Q: A binder for UDP-glycosyltransferase 88F3 from Vitis vinifera faces a mixture of greasy and charged side chains. How does it bury the first without stranding the second away from water?

The target: MAASCLYAPLEKVPLIFRDVKNDAIALNGDLKESKLPKMKDAIVLYPAPGIGHLVSMVELGKLILSLYDCEFSIIVLLTTGPFDSPATTSYIDRISQTTSSISFHRFPYLPFTASPTLSRLANMFEFLSLNDYNVLQSLQQLSKASSIRAVILDSFCTSAFPLARGLGIPCSN

The starting minibinder, 83 residues long: GIESLEVEKTFEIDGDKYALLKMTLNGKSASFLLSFDKKRNMLHIDFYDSEFFESLKNYMSEGKQEEVREKLLNKAKELGIIQ

A: At first it has no convincing modelled placement. Each variant mutates the best binder so far, the incumbent. All structures and binding outcomes here are computational estimates, and none has been measured.

Q: Does the M42E variant outperform the starting design at binding?

A: Yes, it is predicted to, and it becomes the incumbent. The binder now settles in place, with E42, on strand 4, against target P14 and I16. Glutamate may offer them its carbon stem while its charge stays in water, though there are no reliable earlier contacts to compare.

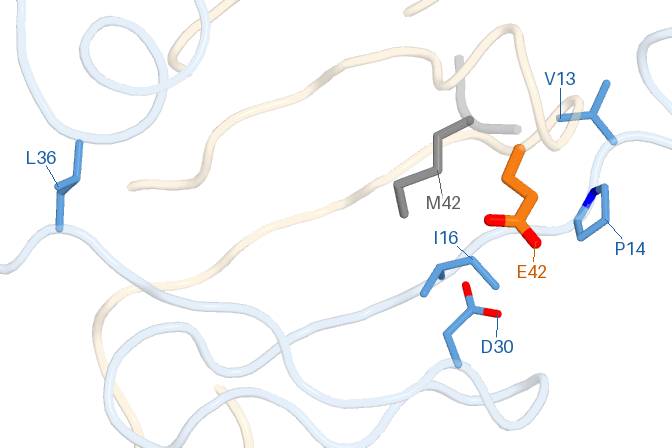
M42E near target P14 and I16, with the old side chain gray, the new one orange and target residues blue. Throughout, dashed lines are the polar contacts of just the one model drawn; the text goes by what most predictions agree on, which may be fewer bonds.

Q: Is complex formation favoured or disfavoured by Y48F?

A: Neither, in the prediction, so the incumbent stays. Without its hydroxyl, this loop residue still meets target V20 and adds Q140 and L167. The binder shifts, and its R69 hydrogen-bonds to the backbone of target L10, yet these additions bring no clear gain.

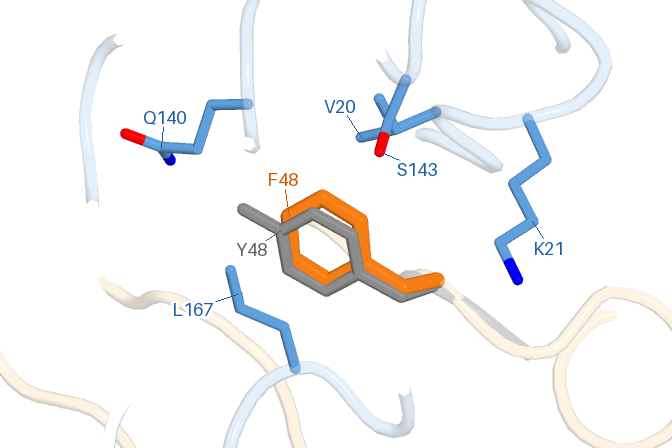
Y48F near target V20, Q140 and L167.

Q: With S50Y, does the binder become less sticky toward the target?

A: Yes, it is predicted to be less sticky. Binder S50, on helix 1, hydrogen-bonds to target D19 and N22, whereas the tyrosine variant cannot be placed reliably. The ring is probably too bulky for this polar spot.

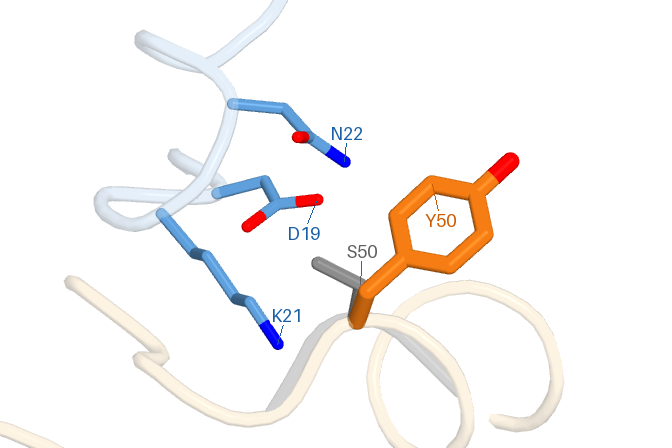
S50Y overlaid on the earlier pose, near target D19 and N22.

Q: Does Y48F with L73Y outperform the incumbent?

A: No, it is expected to underperform. On helix 2, binder L73 touches target L10, V13 and L15, but Y73 keeps only V13. The binder moves, its F48 meeting target V20 and L67 and its F36 reaching V13. In this arrangement, the lost hydrophobic contacts may outweigh the new ones.

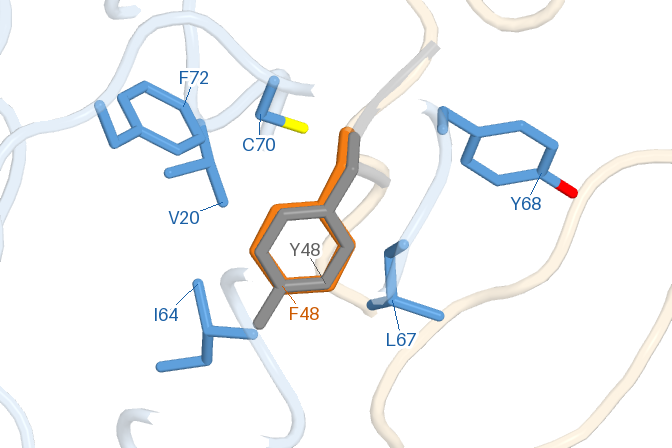
Y48F near target V20, L67 and Y68.

Q: Does I13E favour or disfavour the complex?

A: Neither; computed binding is about the same, and the mutation is not kept. Although the binder shifts, neither residue at this strand 1 position holds a lasting target contact, which may explain the indifference.

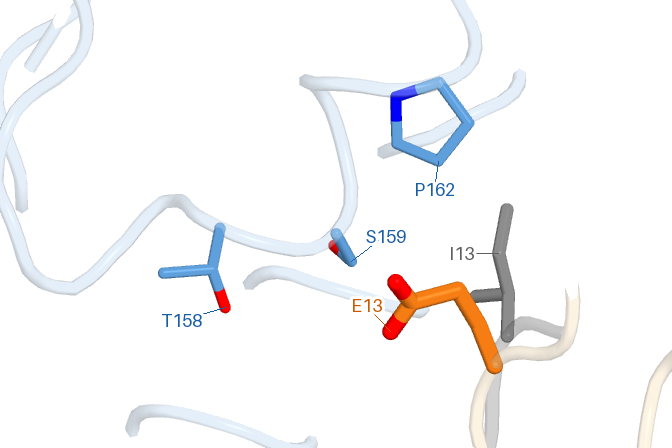
I13E with target T158, S159 and P162.

Q: Do L21V and Y48I together make the binder less sticky?

A: No, it is modelled as stickier, and both carry forward. Binder residue 48 leaves target V20 for E59 and K62. As the binder repositions, its K9 meets target I152 and hydrogen-bonds to the L153 backbone, while its F11 reaches target L60. Binder residue 21, on strand 2, has no persistent target contact before or after, so any effect from it is presumably indirect.

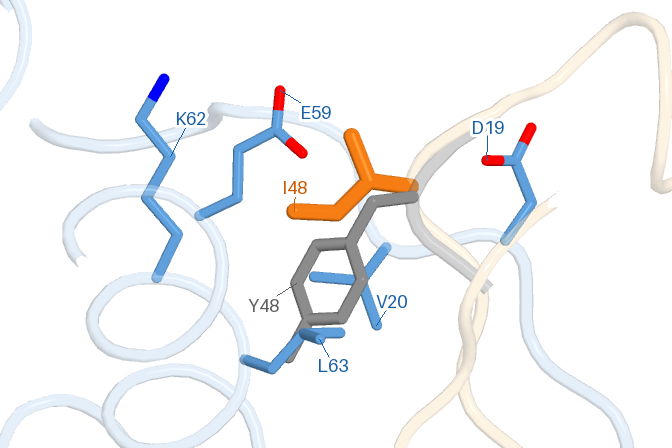
Y48I near target V20, E59 and K62.

Q: Does I48F with L73Y outperform this new incumbent?

A: Yes, predicted binding improves, and both are kept. Binder F48 lies against target V20, E59, L60 and L63, a largely greasy patch that should suit a ring. Binder residue 73 keeps target V13 and trades L15 for L10. Binder K9 and F11 reach target S172, and binder T10 pairs backbones with target N173, although binder R69 loses a hydrogen bond to the target V13 backbone.

Only L21V separates this design from the earlier Y48F and L73Y variant, so V21 seems to let the aromatic pair pay off, perhaps by changing how the binder sits.

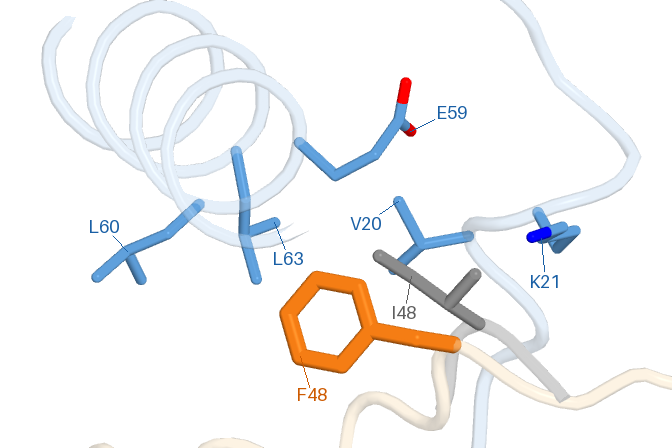
I48F near target V20, E59, L60 and L63.

Q: Is complex formation favoured or disfavoured by L72S?

A: Strongly disfavoured, by prediction. Binder L72, on helix 2, nestles against target L15 and F17, which small, polar serine only grazes. The binder shifts and its K9 loses its contacts, suggesting that the leucine helps anchor the wider interface.

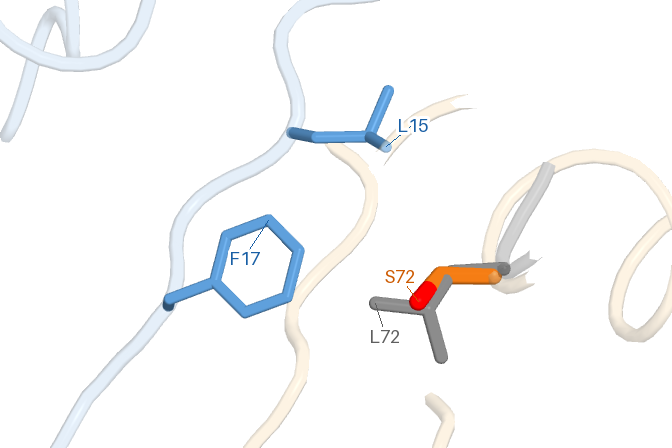
L72S near target L15 and F17.

Q: Is the binder less sticky with E42F and R69A?

A: Yes, far less in the model. Binder F42 touches target P14 and I16 as glutamate does, but A69, on helix 2, scarcely reaches target L15, where arginine rests. Binder strand 1 also lets go of target S172 and N173. Losing arginine's long stem may matter, but neither mutation is tested alone.

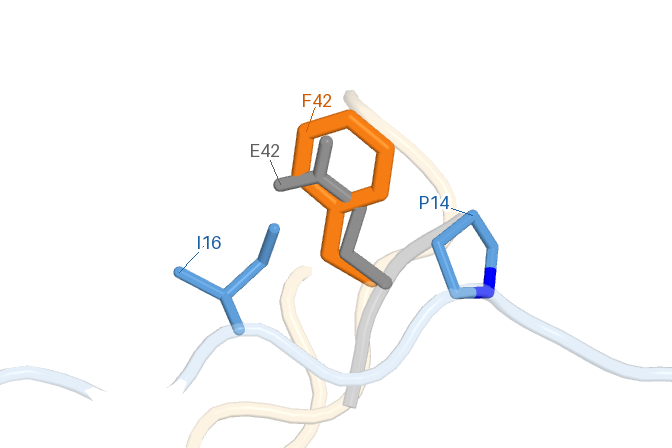
E42F near target P14 and I16.

Q: Does F53Q with Y73H outperform the incumbent?

A: No, it is predicted to underperform badly. Binder F53, on helix 1, spans target F17, R18 and D19, while glutamine retains only D19. Binder H73 keeps target V13 but loses L10. Both mutations shrink the nonpolar surface, and either could be responsible.

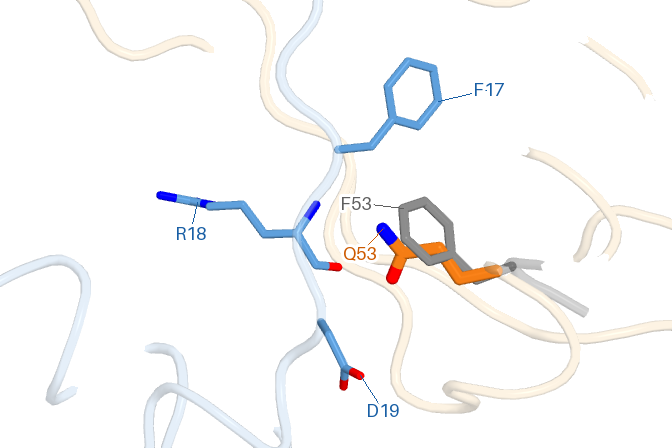
F53Q near target F17, R18 and D19.

Q: Do I45V and L72I favour or disfavour the complex?

A: They are computed to disfavour it heavily. On strand 4, binder V45 preserves the backbone hydrogen bonds to target I16 and R18 but loses L15, while binder I72 loses target F17. The binder shifts and its K9 disengages. Apparently this patch demands the right shape as well as greasiness.

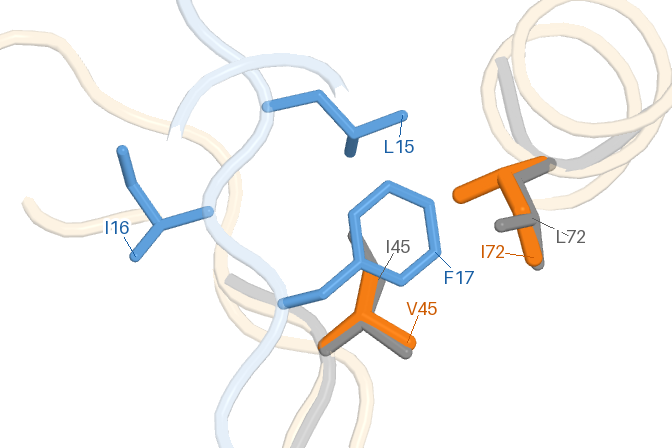
I45V and L72I near target L15, I16 and F17.

Q: With F47Y and R69E, does the binder become less sticky?

A: Yes, its expected stickiness falls sharply. Binder Y47, on strand 4, keeps its backbone bonds to target R18 and V20, and binder E69 still touches target L15. These local contacts do not explain the drop, though binder strand 1 again releases target S172 and N173.

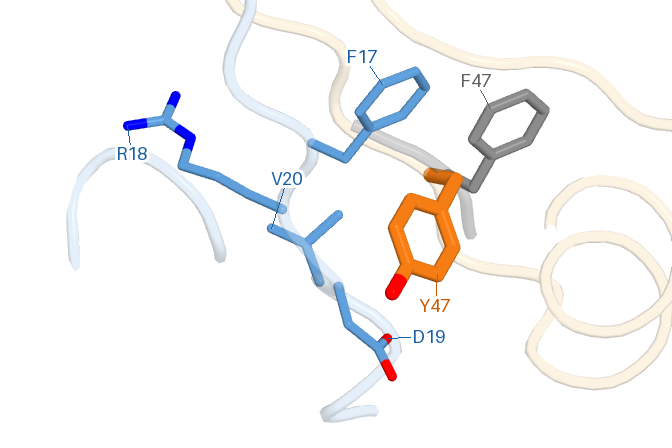
F47Y near target R18 and V20.

Q: Does K9N with D16Y outperform the incumbent?

A: No, it falls far short in predicted binding. Binder N9 gives up lysine's contacts with target I152, L153 and S172, plausibly for lack of reach. On strand 2, binder Y16 loses aspartate's hydrogen bond to target Y68. The binder also shifts, and the two effects cannot be separated.

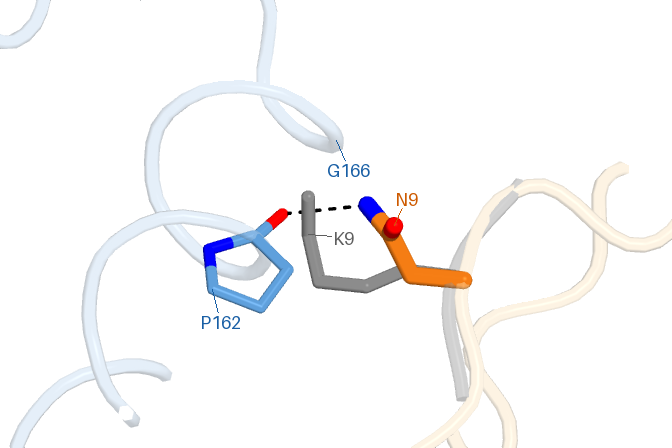
K9N with target P162 and G166.

Q: Is complex formation favoured or disfavoured by F48K with S50V?

A: Greatly disfavoured, in the prediction, with no dependable placement left. Lysine would bring charge to the greasy patch around target L60 and L63, and valine lacks a hydroxyl for target D19 and N22. Either mismatch might unseat the binder.

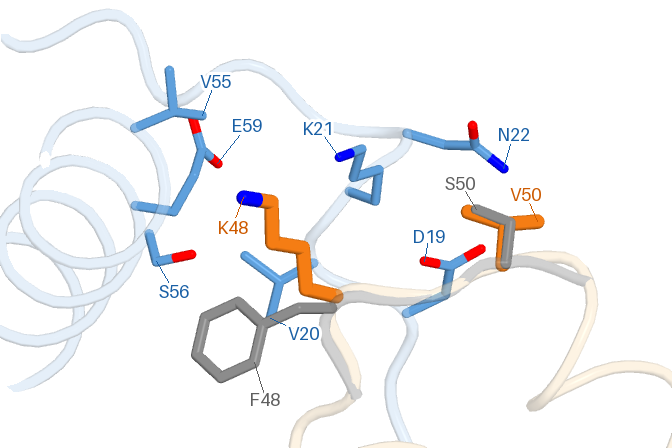
F48K and S50V overlaid on the earlier pose, near target D19, V20, N22 and E59.

Q: Do N41H and Y73H leave the binder less sticky?

A: Yes, much less, as modelled. Binder residue 41, on strand 4, only brushes target V13 and P14 either way. Binder H73 loses target L10 and hardly reaches V13, and strand 1 parts from target S172 and N173. Both variants containing Y73H fare poorly, which casts suspicion on histidine without isolating it.

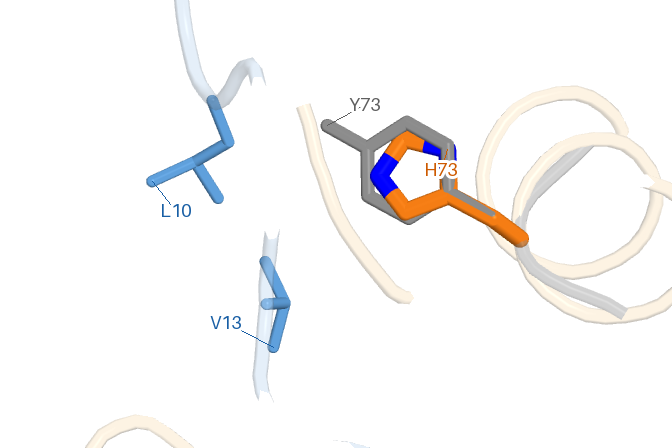
Y73H near target L10 and V13.

Q: Does K9A with H44E outperform the incumbent?

A: No, predicted binding is far weaker. Alanine drops lysine's contacts with target I152, L153 and S172. Binder H44, on strand 4, leans on target I16 and hydrogen-bonds to R18, whereas glutamate only skims them, despite its charge complementing arginine. Binder D14 also ends up near target E71, where like charges may repel.

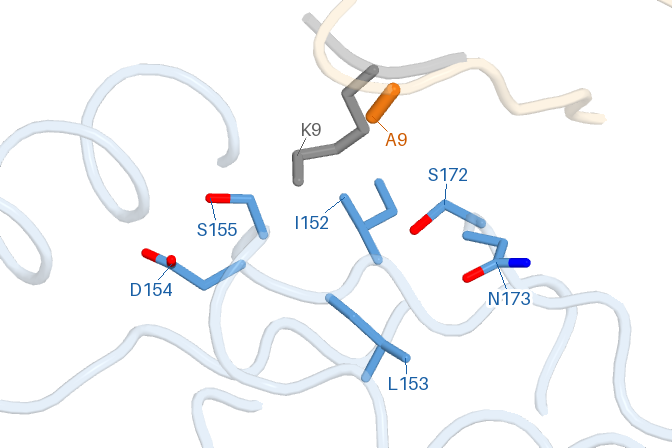
K9A near target I152, L153 and S172.

Q: Which design is best overall?

A: The one carrying L21V, M42E, Y48F and L73Y. Its predicted binding is far better than the start's, and its interface is modelled with confidence.

Its sequence: GIESLEVEKTFEIDGDKYALVKMTLNGKSASFLLSFDKKRNELHIDFFDSEFFESLKNYMSEGKQEEVREKLYNKAKELGIIQ

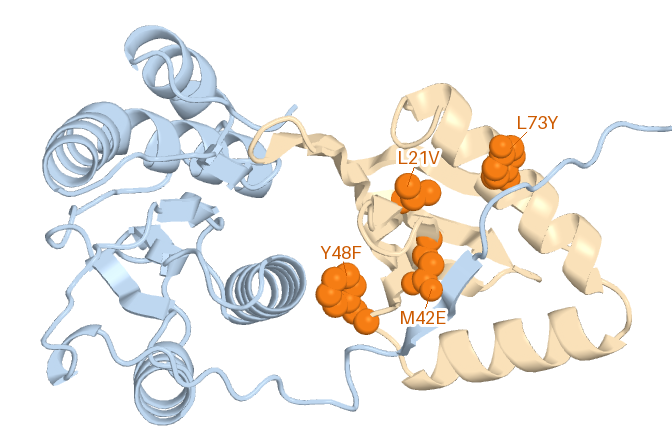
The final complex, with the target pale blue, the binder pale orange and side chains that differ from the start as orange spheres.

Q: What does this target want from a binder?

A: The predictions favour a strand, binder residues 43 to 47, that pairs backbones with the target between P14 and V20. Well-fitted hydrophobic side chains, binder I45, F53 and L72, cover the patch at target L15 and F17. Aromatic F48 and Y73 work together when V21 is present, and E42 helps establish the placement.

Polar contacts call for a small hydrogen-bonding residue at binder position 50, the long K9, and probably H44 and D16, though support for the last three comes from paired mutations. The predictions argue against bulk at 50 and a small polar residue at 72. Less certainly, they discourage charge at 48, histidine at 73, and even conservative reshaping at 45 and 72.